Minibinder mutations against bacterial 3-isopropylmalate dehydrogenase

A helical histidine, with methionines and a beta strand nearby, marks the site considered here on bacterial 3-isopropylmalate dehydrogenase, an enzyme of leucine biosynthesis. The binder is a 66-residue miniprotein with a short strand and two helices. All structures and binding effects are computed, not measured.

Target sequence: MTKKIVILPGDGIGPEIVMQAVMVLHEIGDKFNHGFIISEQLIGDVSLETVGCSLPDKTIEKCKESDAVLLGAVGGDPNVNKWKDHPEGDRPEKGLLKIRKELNLYSNLRPAILYPQLKDASPLKSEIIGNNLDVMIVRELISGIYFGKKNRTVNEADDEESFATDELFYSKKEIRRILKNGFEIAQKRNKNVVVVDKANVLETSKLWREVTAEVAKDFPDVTYSHMYVDNAAMQLVVNPKQFDVIVTTNMFGDILSDEASMITGSIGMLPSASLGDTKLGLYEPSHGSAPDIAGKDIANPIATILSVAMMFRYSFDLEKEARAIENAVGKVLEEGYRTKDIYTDGDTLVGTAKMGELICERIENNE

Starting binder: MGWHMVERHKKYYERMRKYKRTRIREAEKEVKEARESGSPEYEKILERLQRHKRFLARLIEIERSQ

The predicted pose of the binder on its target:
Amino acid sequence: MTKKIVILPGDGIGPEIVMQAVMVLHEIGDKFNHGFIISEQLIGDVSLETVGCSLPDKTIEKCKESDAVLLGAVGGDPNVNKWKDHPEGDRPEKGLLKIRKELNLYSNLRPAILYPQLKDASPLKSEIIGNNLDVMIVRELISGIYFGKKNRTVNEADDEESFATDELFYSKKEIRRILKNGFEIAQKRNKNVVVVDKANVLETSKLWREVTAEVAKDFPDVTYSHMYVDNAAMQLVVNPKQFDVIVTTNMFGDILSDEASMITGSIGMLPSASLGDTKLGLYEPSHGSAPDIAGKDIANPIATILSVAMMFRYSFDLEKEARAIENAVGKVLEEGYRTKDIYTDGDTLVGTAKMGELICERIENNE
Amino acid sequence: MGWHMVERHKKYYERMRKYKRTRIREAEKEVKEARESGSPEYEKILERLQRHKRFLARLIEIERSQ
Repeated sequence: MTKKIVILPGDGIGPEIVMQAVMVLHEIGDKFNHGFIISEQLIGDVSLETVGCSLPDKTIEKCKESDAVLLGAVGGDPNVNKWKDHPEGDRPEKGLLKIRKELNLYSNLRPAILYPQLKDASPLKSEIIGNNLDVMIVRELISGIYFGKKNRTVNEADDEESFATDELFYSKKEIRRILKNGFEIAQKRNKNVVVVDKANVLETSKLWREVTAEVAKDFPDVTYSHMYVDNAAMQLVVNPKQFDVIVTTNMFGDILSDEASMITGSIGMLPSASLGDTKLGLYEPSHGSAPDIAGKDIANPIATILSVAMMFRYSFDLEKEARAIENAVGKVLEEGYRTKDIYTDGDTLVGTAKMGELICERIENNE
Repeated sequence: MGWHMVERHKKYYERMRKYKRTRIREAEKEVKEARESGSPEYEKILERLQRHKRFLARLIEIERSQ
């Protein structure tokens, strides 16, 4: 079969890690007899420099016409406010927010996976983390407090009365669609959902609980419970293995996914997906653009390569291909190869390009 | 402008080919050094070179079919 893929290399290490992921994509296509039509488009700092905006209309158009999107990274040097005087207030990060909104990508999948070969990377004691971890955090991505009305009011008569507000908004429709997606993901996993909220305080959280009860009726094979976010944060430290799928709001998901990534100790290993109502998804590593190491053959390409595995699983429904990538990554780690970010004494240090080659070799030779 | 979009697509395959040709040149140097030193890893190093060459040939075929 033939699939249309847009690649958005973006900024910093994005181009070099996407190159490795695309090599893996073609290796899978060769092994499993798939065709790909690839279109490279602009986003982020490089787009602002090239065409004056962070997300060109052409990029949006090509993404909407595609079967899947692979993103490298977005963001320039964080110590430089390069675009502070942009006439429309554009900046690299706005492009990423906009494409998620334009493609209606309301479900952000953040796996927190600890590989057995990297179990010592976790800061948690071995009796807590065990031999592995596989938690999926499903974060609502295009609504909630980040997208509600914002206000700053200056009281010129008394500056101490100046104030700010941020609206936290969720409709039943928005809640239903993320919960349905979360329950569907759990059906493909261990069939357990924890919906994380703050229902002792927030009306939006109470609405989340009401809609959960309604959605759960359509998934009788999936067990579910509710957990306050402060408890969920503690439980990720003391008992992370209890979790299969966590479904939660934009802000809570943002925070909890970062915590979960640190529990694995290997942010360079963690992919992500952003999904909506169709099979079209946006796939990207969970890490940023790392401009300080860009072009130095240092960056770990594995998170981006594993994002391609998610693309095969969630956009293409090609489970064998997804597992072939994941197994190849596991084999390379088992053989002791590491990029700098996951390296310890006794391992074999490799660069970005060599890691990609090793993974491609294990895909070709793996049955 | 439409040519801008076409130029980006063609530049993608051009970039991939350039990358692979660079990897081939590096692998050729490794093979030469391994042969001259009598390295026990010579056959593994040679297989890596052949693998890069096969991949480049496939990229050329894919681009030509467009």

Each candidate is made from the best design so far, called the parent sequence, and compared with it. Mutations are always in the binder.

1. Problem: The starting binder has no reliably modelled pose, so the contacts of F55, in its second helix, are unknown. Does the variant with F to Y at position 55 lose affinity for the target? Solution: No, predicted affinity is preserved. The pose remains uncertain with the added hydroxyl, and the parent sequence stays.

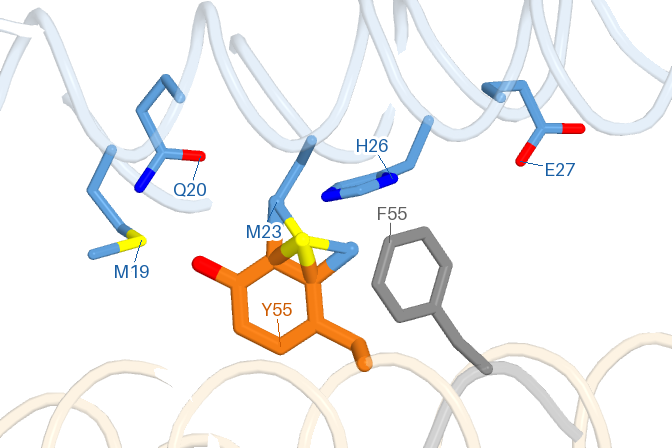
F to Y at position 55, with the old side chain in gray, the new one in orange and target residues including M23, H26 and E27 in blue. The close-ups each come from a single predicted structure, whose polar contacts are dashed; the discussion ignores those that don't recur across predictions.

2. Problem: Y12 and R23 sit in the binder's first helix, with no known partners. Would it bind better or worse after Y to F at position 12 and R to Q at position 23? Solution: Better, by prediction. A credible pose emerges, with F12 against target I7, V22 and E40, and Q23 grazing target E357. Losing the hydroxyl may suit the ring's partly nonpolar surroundings, but this candidate cannot separate the mutations. Both are carried forward.

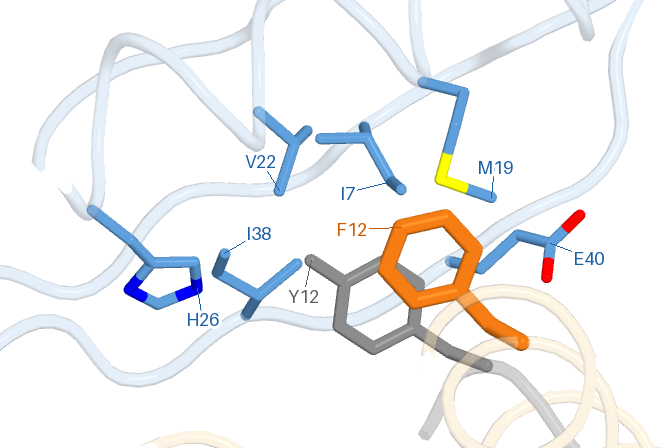
Y to F at position 12, with target residues including I7, V22 and E40.

3. Problem: Binder T22, in the first helix, makes no lasting contact with the target. What does T to R at position 22 do to binding? Solution: Nothing notable; predicted binding holds steady. The arginine also finds no regular partner, which probably explains the result. It is not kept.

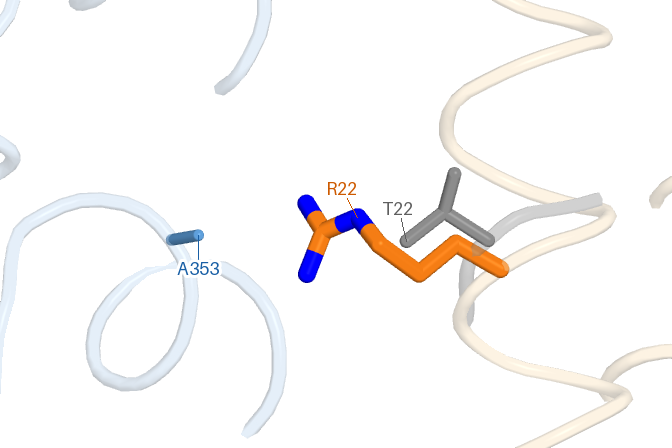
T to R at position 22, with target A353.

4. Problem: Binder loop residue H9 brushes target I38, S39 and E40, while F55 rests on target M23 and H26. What would you expect from H to V at position 9 together with F to L at position 55? Solution: Expect weaker binding, likely. The binder can no longer be placed reliably. Leucine may cover the target helix less well than a ring, though the valine could equally be responsible. Neither is kept.

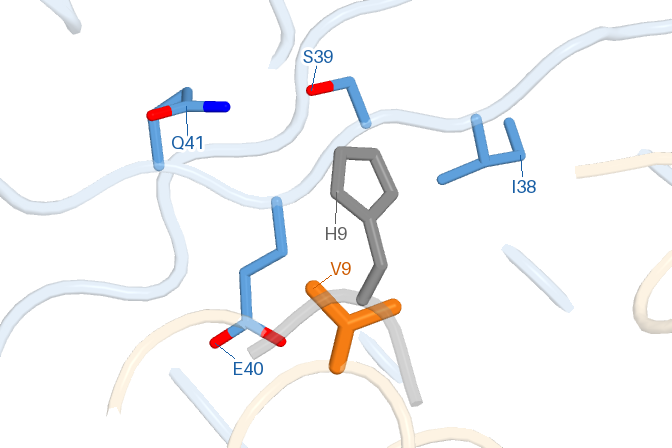
H to V at position 9, with target I38, S39, E40 and Q41.

5. Problem: Binder strand residue H4 has no regular partner; in the loop, R8 lies against target L42 and H9 skims target I38, S39 and E40. Does the binder lose affinity with H to I at position 4, R to N at position 8 and H to S at position 9? Solution: No, it makes a large gain in predicted affinity. The pose shifts, and I4 nestles among target L25, H26, F36 and I38. N8 has no lasting contact, and S9 just reaches target E40. Binder W3 meets target T2 and forms a backbone hydrogen bond with target H34, while binder M16 leaves target V22. Filling a hydrophobic patch with isoleucine is a plausible cause, though no mutation is isolated. All three enter the parent sequence.

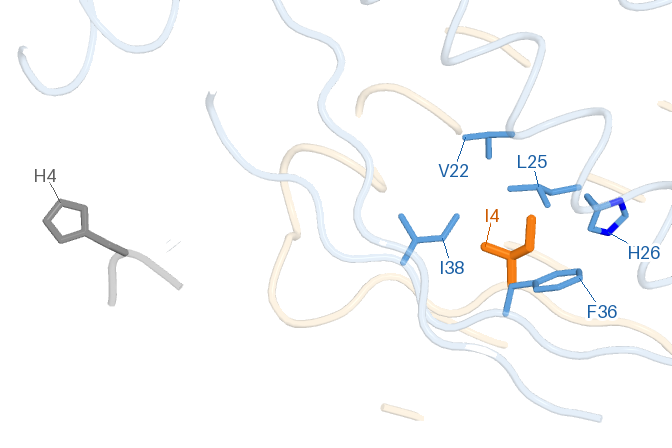
H to I at position 4, with the old binder laid onto the new pose beside target L25, H26, F36 and I38.

6. Problem: Binder strand residue V6 lightly touches target I38. Would binding be better or worse after V to Y at position 6? Solution: Neither, it is predicted to be similar. Tyrosine lies against target V22 and I38 and hydrogen bonds to target H26. Why these contacts bring no gain is unclear, and valine stays.

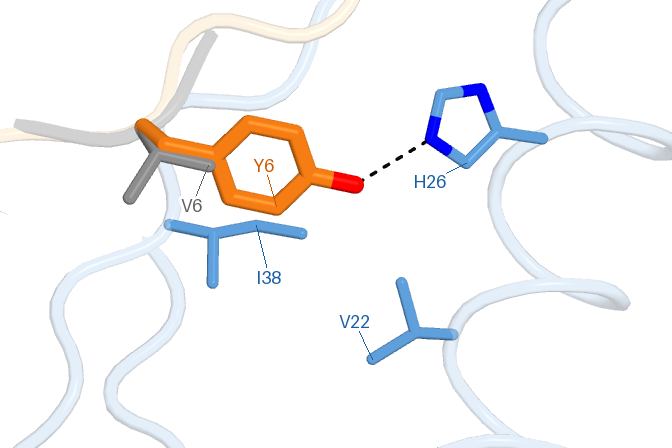
V to Y at position 6, with target V22, H26 and I38.

7. Problem: Binder strand residue M5 forms backbone hydrogen bonds with target F36 and I38. What does M to F at position 5 do to binding? Solution: Nothing notable, in the prediction. The same bonds persist, and binder E30 gains a salt bridge to target K354. Backbone pairing probably depends little on this side chain. The parent sequence is unchanged.

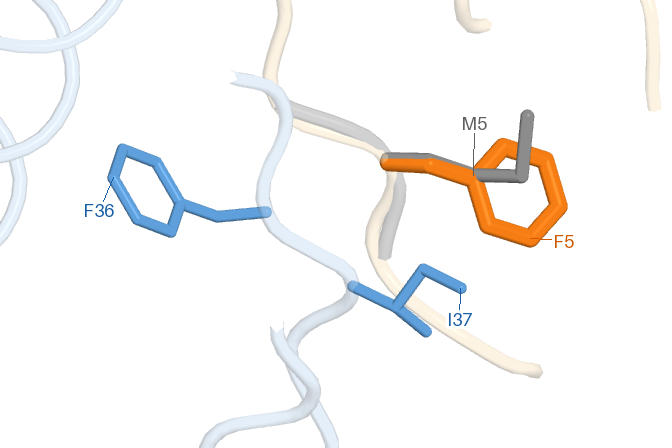
M to F at position 5, with target F36 and I37.

8. Problem: M16, in the binder's first helix, leans on target M19. What would you expect if M to S at position 16 were applied? Solution: Expect much weaker binding. No dependable pose remains. Small, polar serine probably cannot replace the hydrophobic packing of a long methionine, and M16 stays.

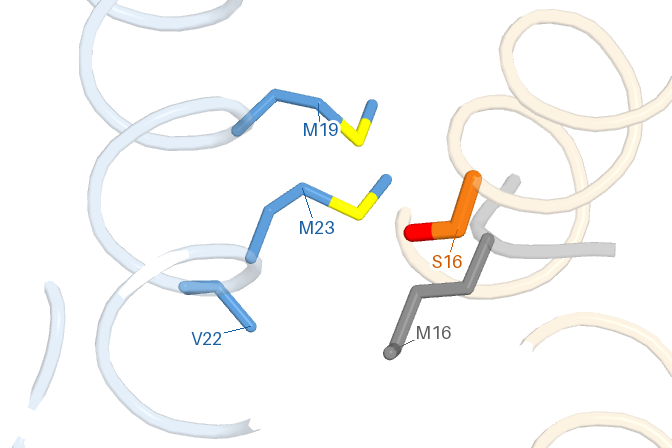
M to S at position 16, with target M19, V22 and M23.

9. Problem: Binder loop residue G2 shares a backbone hydrogen bond with target G29, and first-helix R15 forms a salt bridge with target E40. Does the variant with G to S at position 2 and R to K at position 15 lose affinity? Solution: No, modelled affinity is preserved. S2 touches target G29 and hydrogen bonds to target D30, while K15 only grazes target M19. The salt bridge and some other contacts go, but binder N8 and S9 bond to the backbone of target E40. Gains and losses may cancel, and neither mutation is kept.

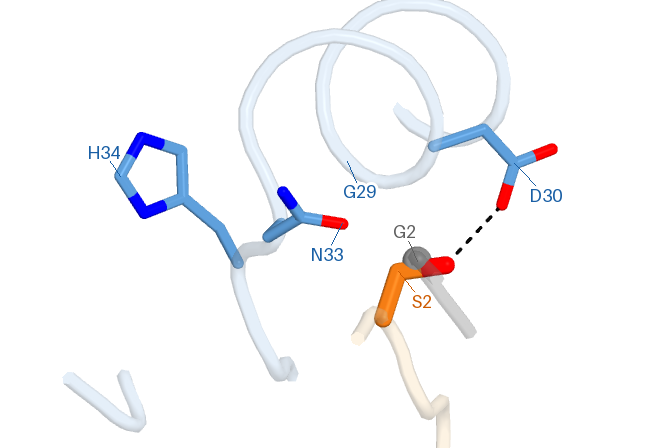
G to S at position 2, with target G29, D30, N33 and H34.

10. Problem: In the binder's second helix, K44 and R54 lack regular partners, and F55 covers target M23 and H26. What would you expect from K to Y at position 44, R to Y at position 54 and F to D at position 55? Solution: Expect far weaker binding. The binder's placement becomes uncertain. Trading a packed ring for a charged aspartate is the likeliest cause, although the tyrosines may contribute. All three are discarded.

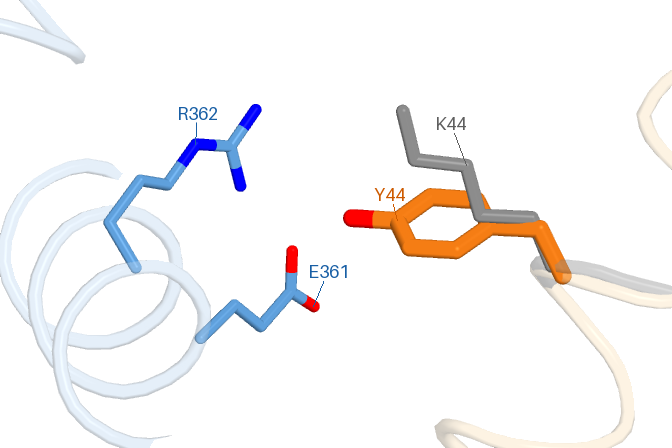
K to Y at position 44, with the variant laid onto the earlier pose beside target E361 and R362.

11. Problem: Binder F12 now sits against target I7, M19 and E40. What does F to Y at position 12 do to binding? Solution: It weakens predicted binding. Of those partners, tyrosine keeps only I7. Its hydroxyl may be awkward to accommodate in this setting, so F12 stays.

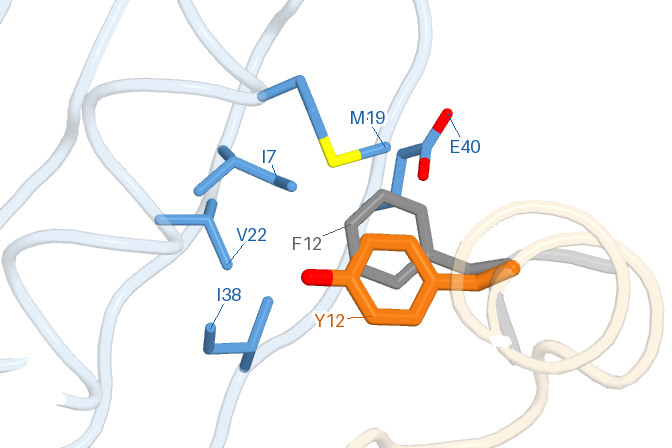
F to Y at position 12, with target residues including I7, M19 and E40.

12. Problem: Binder M5 pairs with the backbone of target F36 and I38, and F12 contacts target I7, M19 and E40. What would you expect from M to K at position 5 combined with F to Y at position 12? Solution: Expect roughly unchanged binding. K5 retains the pairing, and Y12 makes only glancing contacts. Binder V6, E30 and R48 gain contacts with target I38, K354 and E361, respectively. Lysine appears to offset the cost of tyrosine, though its own contacts do not show how. Neither is kept.

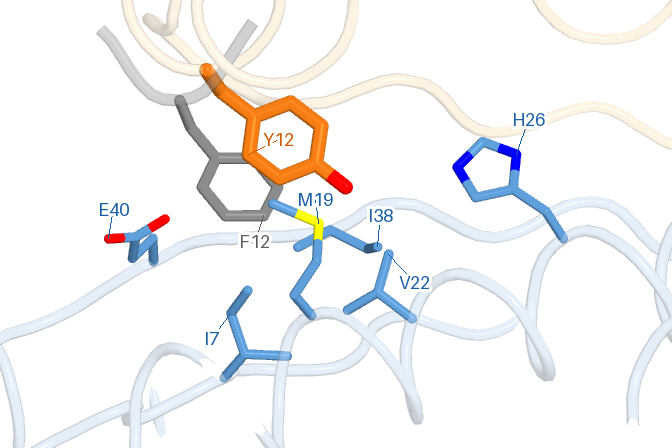
F to Y at position 12, with target residues including I7, V22, H26, I38 and E40.

13. Problem: The binder's F12 ring rests on target I7, M19 and E40. Does the variant with F to H at position 12 lose affinity? Solution: Yes, affinity is predicted to fall. Histidine hydrogen bonds to target E40 but gives up the packing. That bond and new salt bridges elsewhere apparently cannot make up for the lost nonpolar contact. The parent sequence stands.

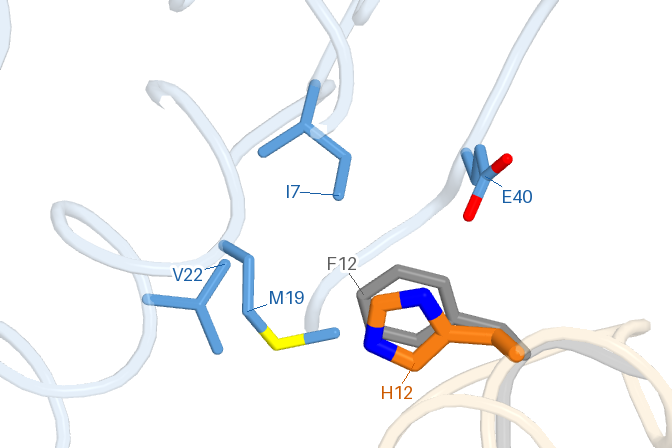
F to H at position 12, with target I7, M19, V22 and E40.

14. Problem: Q23, in the binder's first helix, just reaches target E357. Would binding be better or worse after Q to R at position 23? Solution: Better, as modelled. The restored arginine lies against target A353 and forms a salt bridge with target E357, while binder E30 pairs with target K354. These attractions probably outweigh the like charges that also come close, R23 to K354 and E30 to E357. R23 is carried forward.

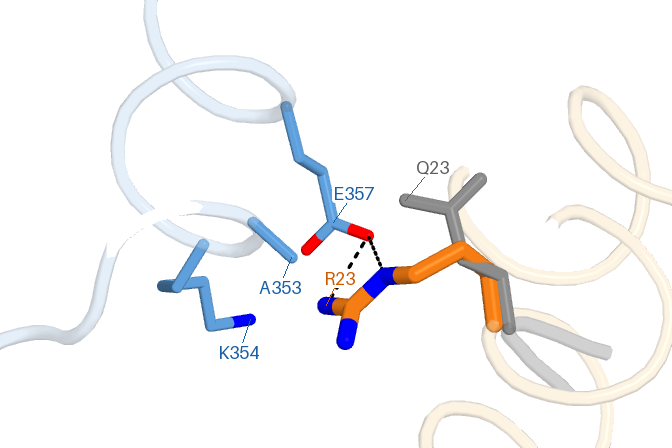
Q to R at position 23, with target A353, K354 and E357.

15. Problem: Binder T22, in the first helix, still lacks a lasting target contact. What does T to R at position 22 do to binding in this parent sequence? Solution: It strengthens predicted binding. The pose shifts, and R22 forms salt bridges with target E357 and E361. Binder V6, K11 and F12 gain packing, while F12 and R15 leave target E40. The same mutation is neutral in candidate 3, so the intervening changes probably bring these glutamates within reach. R22 is kept.

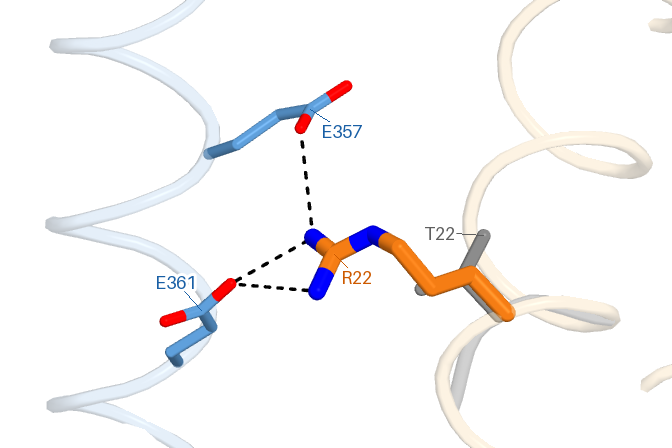
T to R at position 22, with the old binder laid onto the new pose beside target E357 and E361.

Candidate 15 is the best design overall, with a confidently modelled interface and far better predicted binding than the start. It differs from the start in having I4, N8, S9, F12 and R22.

Final binder: MGWIMVENSKKFYERMRKYKRRRIREAEKEVKEARESGSPEYEKILERLQRHKRFLARLIEIERSQ

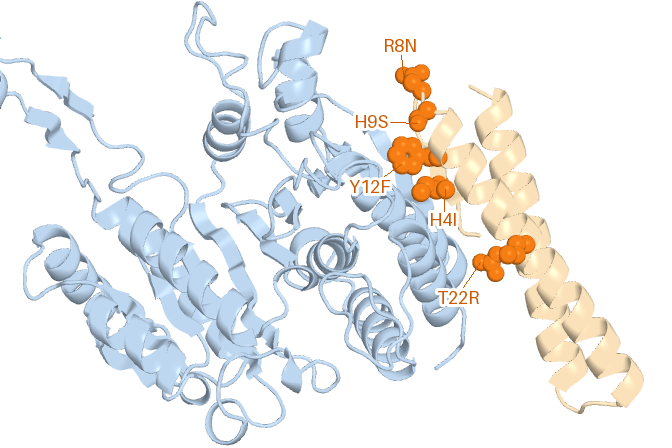
The whole final complex, with the target in pale blue, the binder in pale orange and side chains that differ from the start as orange spheres.

The predictions favor a binder whose residues 3, 5 and 7 pair through their backbone with target H34, F36 and I38. Position 5 tolerates varied side chains. Hydrophobic I4 fits between the target's strand and helix, although its benefit is seen only alongside N8 and S9.

On the binder's helices, the predictions favor a nonpolar ring at position 12, against target I7, M19 and V22, and a long hydrophobic side chain at 16, against target M23 and H26. An aromatic residue at 55, beside target H26, also seems worth keeping. Arginines at 22 and 23 suit the target's acidic E357, E361 and E364, where binder R15 and Y19 also make contact. The predictions argue against serine at 16, histidine at 12, tyrosine at 12 on its own and, less certainly, removing the ring at 55.